A phenylalanine juts from a helix of the HIT domain-containing protein from Eutetramitia, next to a leucine and amid a stretch of loops. This surface was the target for a nanobody (VHH) of 119 residues. Every structure and outcome described here was computed, and none was measured.

Target sequence: MSEHHQHGNKPGVSADHLAVNPSDTLFAKFARGELACAKVYEDDDVLCFKDINPQAPVHFLIIPKQVQLGNVHSATENDIQALGKLLYVAGLVAKQENLLDGYRLVINSGIHGQQSINYLHIHMIAGRHMKWPPG

Starting nanobody: QVQLVESGGGLVQAGGSLRLSCGASGTISDILRMGWYRQASGKQRELVASIPYDDRTKYADSVKGRFTISRDNAKNTVYLQMNSLKPEDTAVYYCKALAALAKGAYPYWGQGTQVTVSS

Backbone model:
Amino acid sequence: MSEHHQHGNKPGVSADHLAVNPSDTLFAKFARGELACAKVYEDDDVLCFKDINPQAPVHFLIIPKQVQLGNVHSATENDIQALGKLLYVAGLVAKQENLLDGYRLVINSGIHGQQSINYLHIHMIAGRHMKWPPG
Amino acid sequence: QVQLVESGGGLVQAGGSLRLSCGASGTISDILRMGWYRQASGKQRELVASIPYDDRTKYADSVKGRFTISRDNAKNTVYLQMNSLKPEDTAVYYCKALAALAKGAYPYWGQGTQVTVSS
């Protein structure tokens, strides 16, 4: 069922994952407290937790709690503060975790962005020198 | 409580194929990762292939290009297609699921299914 790709080992990023309603995703259940995750930071608006499949010594995911967006382009003007809070919390987490030597924030969108779950999340990747180009 | 049921094992000639299935049942909320491990006689259990919720699969070097892991999200079932089987693939194959629960993530193991590859 999954669309395969470039290596026979291409991640199973497929339209099936992106067809799931954001409120029904694993990340929505983390945001609502229905399932446990490895929390790094949490307030009323934002949850930051560790990725179970880390790609660097530090790999966090930052998600909104009060809005259930699949991606950035689904946002409306009413979501501006929620989006801004995500970046603000990324900065707070960077300080909390002593990541000021550098980090990269990534939002994957759609099939080409290799979005794997239909709930807006920011990857925070740190603890090593990041490669160039980004992709 | 989660139960895993493997099927599809058996005896096969070298060069042949088998497909293993692992269905999860019980009170699963969400599965973070499923995978296949194998244990040959006298050896430690080793990862063969895994498929996390983001479908970024991983394979042991010894099986790359020959084995393919996939899953059916609606059925909480994972499959391992094993092609070009070799005698060294002989082992008991175990399904593992890492499930997210309200209290934390917990690993569950199946009972195992024997795969025997004759030369």
């Amino acid at each position: 069922m999954s669309e395969h790709h470039q290596h026979g080992n291409k991640p199973g990023v497929s339209a099936d994952h992106l067809a799931v309603n954001p409120s029904d995703t694993l990340f929505a259940k983390f945001a609502r407290g229905e399932l446990a995750c490895a929390k790094v930071y949490e307030d009323d608006d934002v949850l930051c937790f560790k990725d179970i499949n880390p790609q660097a010594p530090v790999h966090f995911l930052i998600i909104p709690k009060q809005v259930q967006l699949g991606n950035v382009h689904s946002a409306t003007e009413n979501d501006i503060q929620a989006l801004g809070k995500l970046l603000y919390v990324a900065g707070l987490v960077a300080k909390q975790e002593n990541l000021l030597d550098g980090y990269r924030l990534v939002i994957n969108s759609g099939i080409h962005g290799q979005q794997s779950i239909n709930y807006l999340h920011i990857h925070m990747i740190a603890g090593r020198h990041m490669k160039w180009p980004p992709g | 409580q989660v139960q895993l049921v493997e099927s599809g094992g058996g005896l096969v000639q070298a060069g042949g194929s088998l497909r293993l299935s692992c269905g999860a049942s019980g009170t699963i909320s969400d599965i973070l990762r499923m995978g296949w491990y194998r244990q040959a006689s006298g050896k430690q259990r080793e990862l063969v292939a895994s498929i996390p919720y983001d479908d970024r699969t991983k394979y042991a070097d010894s099986v790359k290009g020959r084995f393919t892991i996939s899953r059916d999200n609606a059925k909480n079932t994972v499959y391992l297609q094993m092609n070009s089987l070799k005698p060294e693939d002989t082992a008991v194959y175990y399904c593992k699921a890492l499930a997210a629960l309200a209290k934390g993530a917990y690993p569950y193991w199946g009972q195992g299914t024997q795969v025997t590859v004759s030369s």

Residues are numbered sequentially along each chain, without an antibody numbering scheme. In the starting model, the nanobody's CDR1 lay against the target's Leu26, Lys29, Leu35 and Ile52. CDR2 reached Leu26, Ile52 and the phenylalanine, Phe27, as well as Gly12 and His17, while CDR3 ran beside Leu35 and Ala36. Each trial mutated the nanobody and was compared with the reference, the best design up to that point.

## Trial 1: Y53V

Consider Y53V, which was predicted to worsen binding greatly. In the reference, Tyr53 of CDR2 rested against the target's Leu26, Phe27 and Ile52, a hydrophobic cluster well suited to an aromatic ring. With valine, the nanobody could not be placed reliably on the target. Valine is also hydrophobic, but probably too short to span the cluster. Tyrosine was retained.

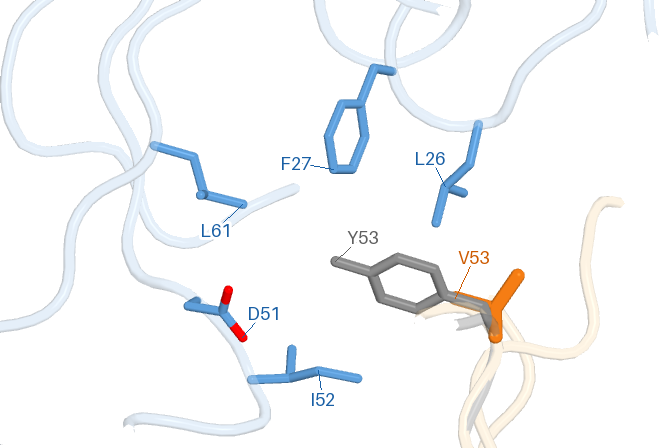
Y53V laid onto the reference pose near target Leu26, Phe27 and Ile52, with the old side chain gray, the new one orange and target residues blue. Each close-up shows one of several predicted models, with close polar atoms joined by dashes; some don't hold up in repeat predictions, and the text doesn't count them.

## Trial 2: A102K

Predicted affinity after A102K was essentially unchanged. Ala102 of CDR3 had only grazed the target's Glu34, Leu35 and Ala36. The longer lysine formed a hydrogen bond to the backbone of target Gly33. Such a bond at the edge of an interface competes with water, which may explain why it brought no evident gain. The reference stayed as it was.

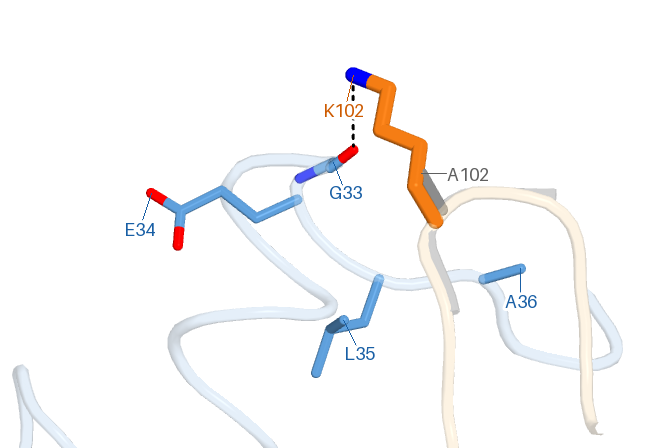
A102K beside target Gly33, Glu34, Leu35 and Ala36.

## Trial 3: D54E and D55G

Applied to the reference, D54E and D55G strongly disfavored binding in the prediction. In CDR2, Asp54 had brushed the target's Gly12 and Ser116, while Asp55 lay against Gly12 and hydrogen-bonded to His17. The variant had no dependable bound arrangement. Glycine removed a hydrogen-bonding side chain and glutamate lengthened its neighbor, but this trial could not separate their effects. Both were discarded.

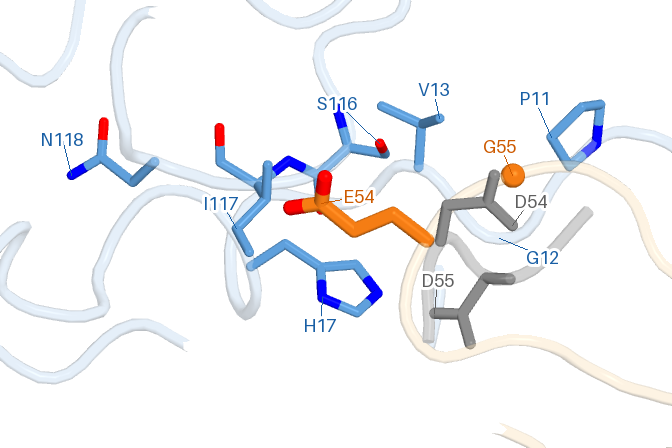
D54E and D55G laid onto the reference pose near target Gly12, His17 and Ser116.

## Trial 4: R56H

Here R56H sharply lowered predicted binding. Arg56 of CDR2 had made only glancing contact with the target's Asn53, yet the histidine variant gave no convincing model of the complex. So slight a contact did not explain so large a loss. Arginine was kept.

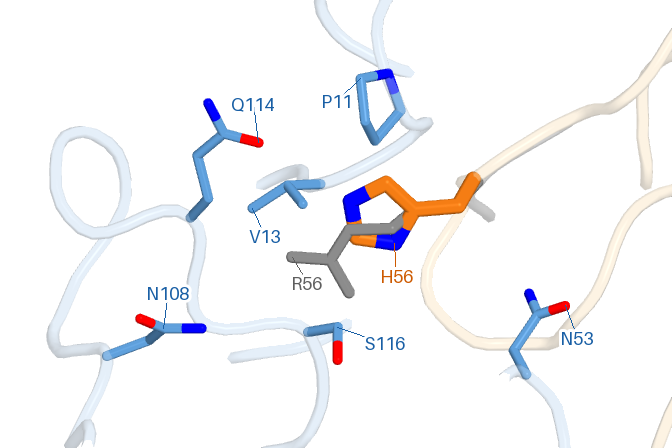
R56H laid onto the reference pose near target Asn53, Gln114 and Ser116.

## Trial 5: A100L and K103R

Consider A100L with K103R, a pair expected to weaken binding severely. In CDR3, Ala100 had sat against the target's Leu35, and Lys103 had only skimmed Ala36. After mutation, the nanobody's position became uncertain. Leucine may have crowded a space that fitted a methyl group, although the arginine could also have contributed. Neither was carried forward.

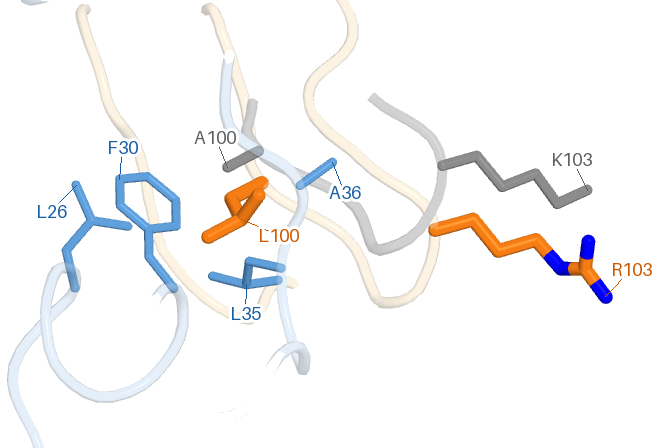
A100L and K103R laid onto the reference pose near target Leu26, Phe30, Leu35 and Ala36.

## Trial 6: R56G

Predicted affinity after R56G was greatly reduced. Removing the side chain that had brushed target Asn53 again left the complex without a reliable model. Since both a ring and the absence of a side chain fared badly, arginine's reach or charge may have mattered more than its light contact suggested. The reference was unchanged.

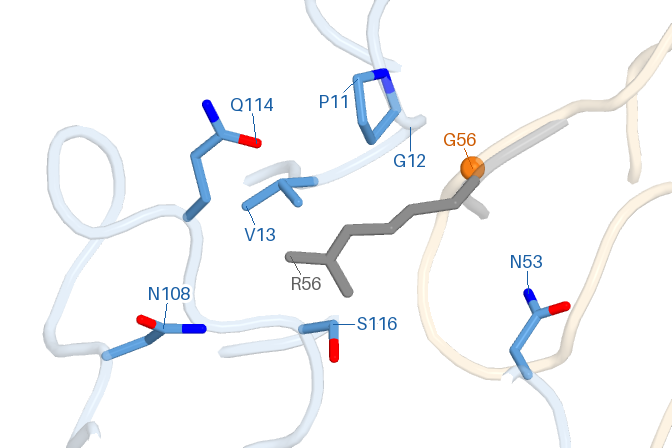
R56G laid onto the reference pose near target Gly12, Asn53 and Gln114.

## Trial 7: L32F and Y53F

Applied to the reference, L32F and Y53F heavily disfavored modelled binding. Leu32 of CDR1 and Tyr53 of CDR2 had both leaned on the target's Leu26 and Ile52, with the tyrosine also meeting Phe27. No trustworthy placement emerged for the variant. A bulkier residue at 32 may have overfilled the shared patch, or the hydroxyl at 53 may have been needed. The trial did not distinguish these possibilities, and both mutations were dropped.

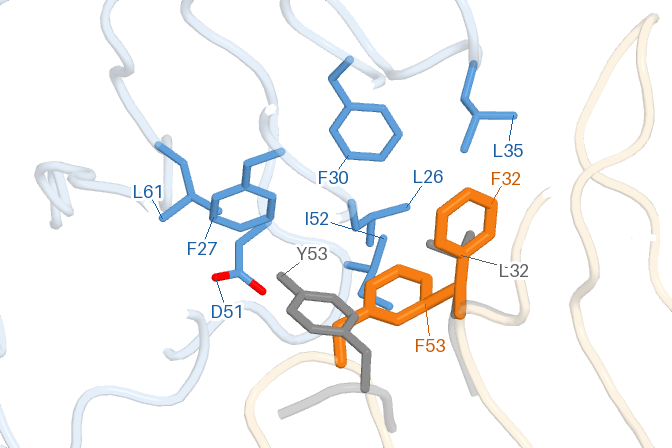
L32F and Y53F laid onto the reference pose near target Leu26, Phe27 and Ile52.

## Trial 8: D55G

Here D55G alone lowered predicted binding. Glycine could not reproduce the aspartate's side-chain interactions near target Gly12 and His17, and the bound arrangement became doubtful. Greater loop flexibility may also have been costly. The loss was smaller than in trial 3, suggesting that D54E had added harm of its own. Asp55 remained.

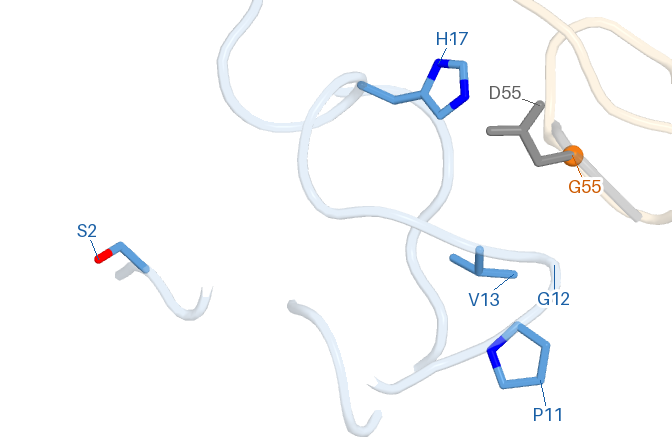
D55G near target Pro11, Gly12, Val13 and His17.

## Trial 9: A100S

Consider A100S, which was computed to worsen binding. Serine put a hydroxyl where the alanine methyl had met the target's Leu35, and the nanobody no longer settled convincingly on the site. A polar group is a poor partner for leucine. Together with trial 5, this suggested a preference for a small, nonpolar residue, and alanine was kept.

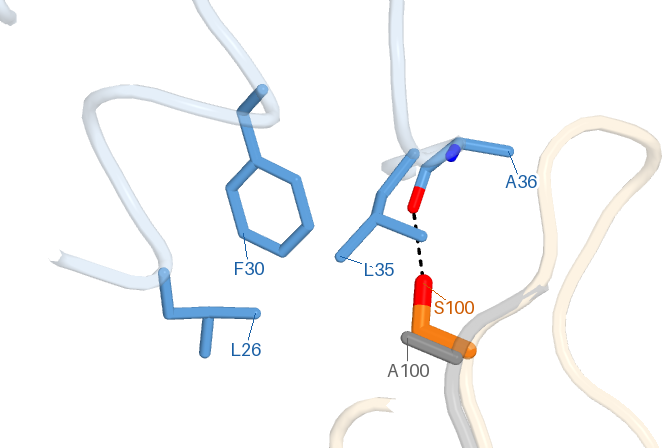
A100S near target Leu26, Phe30, Leu35 and Ala36.

## Trial 10: D30Y and A102K

Predicted affinity after D30Y and A102K was improved. Asp30 of CDR1 had contacted the target's Leu35 and Lys29, forming a salt bridge with the lysine. Tyrosine gave up that bridge and lay against Leu26 and Leu35. Lys102 made only light contact with target residues Gly33 through Ala36, while the nanobody's Tyr53 gained a contact with target Ile117.

Because A102K alone had been neutral, D30Y was the likelier source of the gain, although it was not tested separately. Covering exposed leucines with a ring plausibly repaid the loss of a salt bridge open to water. The double mutant became the reference.

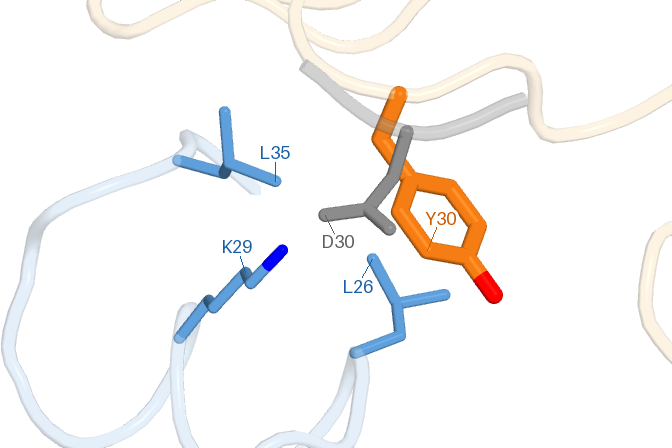
D30Y beside target Leu26, Lys29 and Leu35.

## Trial 11: L101T

Applied to the new reference, L101T favored binding in the prediction. Leucine and threonine at this CDR3 position made the same backbone-to-backbone hydrogen bond with target Ala36. The nanobody shifted on the target, but the residue's own contacts did not account for the improvement. This variant became the reference.

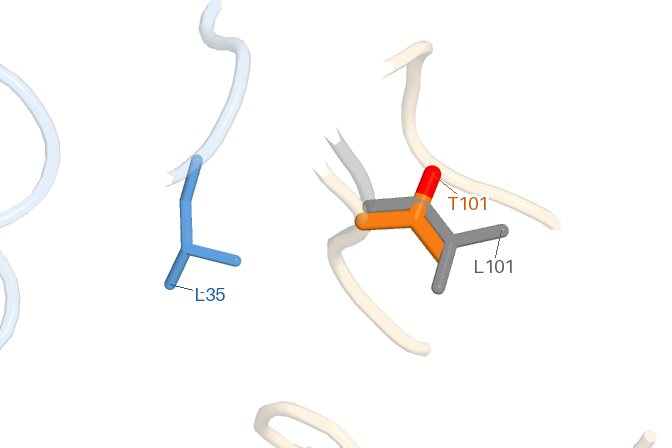
L101T beside target Leu35.

## Trial 12: S29D and A105Q

Here S29D and A105Q raised predicted binding substantially. Position 29 in CDR1 only grazed target Leu35, whether serine or aspartate. Ala105 of CDR3 had made no consistent contact, whereas glutamine reached the backbone of target Ala36 and hydrogen-bonded to it. Elsewhere, the nanobody's Asp54 gained a hydrogen bond to target Ser116, its Arg56 settled against Gly12, and its Lys102 against Glu34.

Glutamine's length and amide group suit an exposed backbone, so the new bond offered a reasonable explanation. Neither mutation was isolated, however, and the credit belonged to the pair. Both entered the reference.

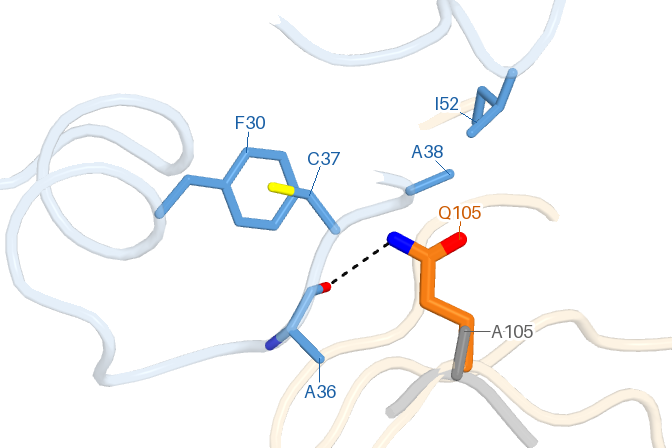
A105Q near target Ala36, Cys37 and Ala38.

## Trial 13: R33H and Y53V

Consider R33H with Y53V, which was predicted to worsen binding markedly. In the reference, Arg33 of CDR1 hydrogen-bonded to the target's Asn53 and to the backbone of Ile52. The shorter histidine lost these bonds and merely brushed Ile52. Valine surrendered the tyrosine's fit against target Leu26, Phe27 and Ile52, leaving faint contacts with His17 and Leu26, and the nanobody shifted. Y53V had already been damaging alone, so the separate cost of R33H remained unknown. Neither mutation was kept.

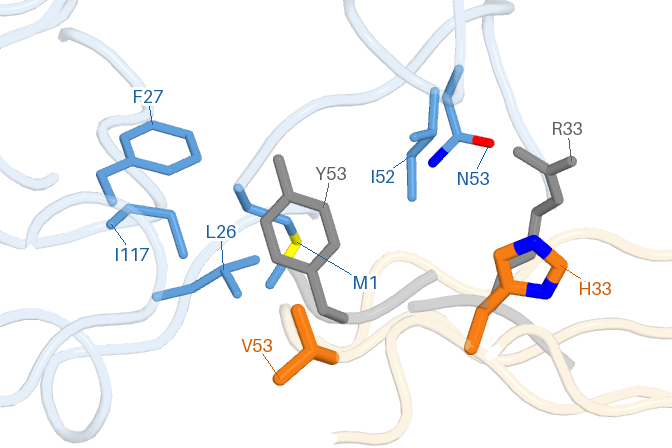
R33H and Y53V near target Leu26, Phe27, Ile52 and Asn53.

## Trial 14: T101S

Predicted affinity after T101S was about the same. Serine preserved the backbone hydrogen bond to target Ala36. The nanobody's Asp54 lost its bond to target Ser116, and its Arg56 lost contact with Gly12, which suggested that these interactions contributed little here. Threonine stayed in the reference.

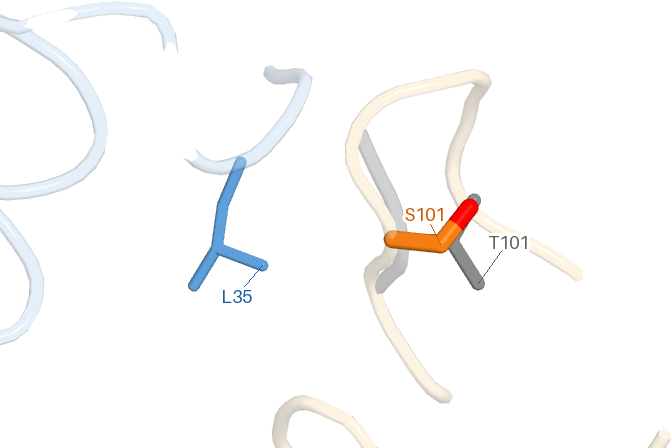
T101S beside target Leu35.

## Trial 15: T101F

Applied to the reference, T101F was roughly neutral for predicted binding. Even the large phenylalanine kept the backbone hydrogen bond to target Ala36. Its similarity in outcome to serine and threonine implied that position 101 acted mainly through its backbone, and that neither size nor polarity explained the earlier gain over leucine. The reference was retained.

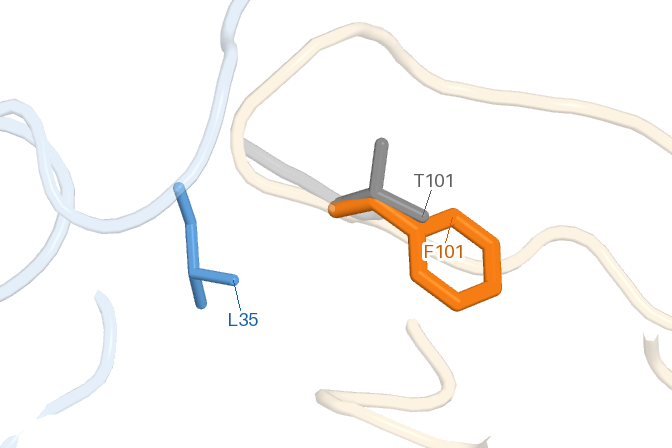
T101F beside target Leu35.

## What the predictions favored

The best design came from trial 12 and carried S29D, D30Y, L101T, A102K and A105Q. It was predicted to bind far better than the starting nanobody, and its interface was modelled with confidence.

Final nanobody: QVQLVESGGGLVQAGGSLRLSCGASGTIDYILRMGWYRQASGKQRELVASIPYDDRTKYADSVKGRFTISRDNAKNTVYLQMNSLKPEDTAVYYCKALAATKKGQYPYWGQGTQVTVSS

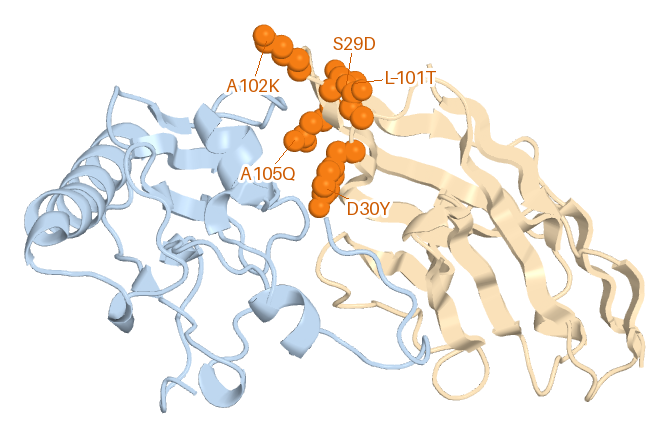
The final complex, with the target pale blue, the nanobody pale orange and side chains that differ from the start as orange spheres.

The predictions favored close hydrophobic coverage of the target's Leu26, Phe27, Leu35 and Ile52. The nanobody supplied this with tyrosines at 30 and 53, leucine at 32 and a small, nonpolar alanine at 100. Covering the leucines appeared more valuable than pairing a charge with target Lys29.

Around that patch, the favored design offered polar partners. Its Arg33 bonded to target Asn53 and the Ile52 backbone, its Asp55 to His17 and the Gly12 backbone, and its Arg56 to the Gln114 backbone. In CDR3, Gln105 and the main chain of residue 101 both held the backbone of target Ala36. The side chains at 101 and 102 allowed the most freedom.

The predictions argued against shrinking the nanobody's Tyr53, removing the side chain of Asp55, replacing Arg56 with histidine or glycine, and making position 100 polar. Extra bulk at 32, 54 or 100 was also suspect, although each was tested only alongside another mutation.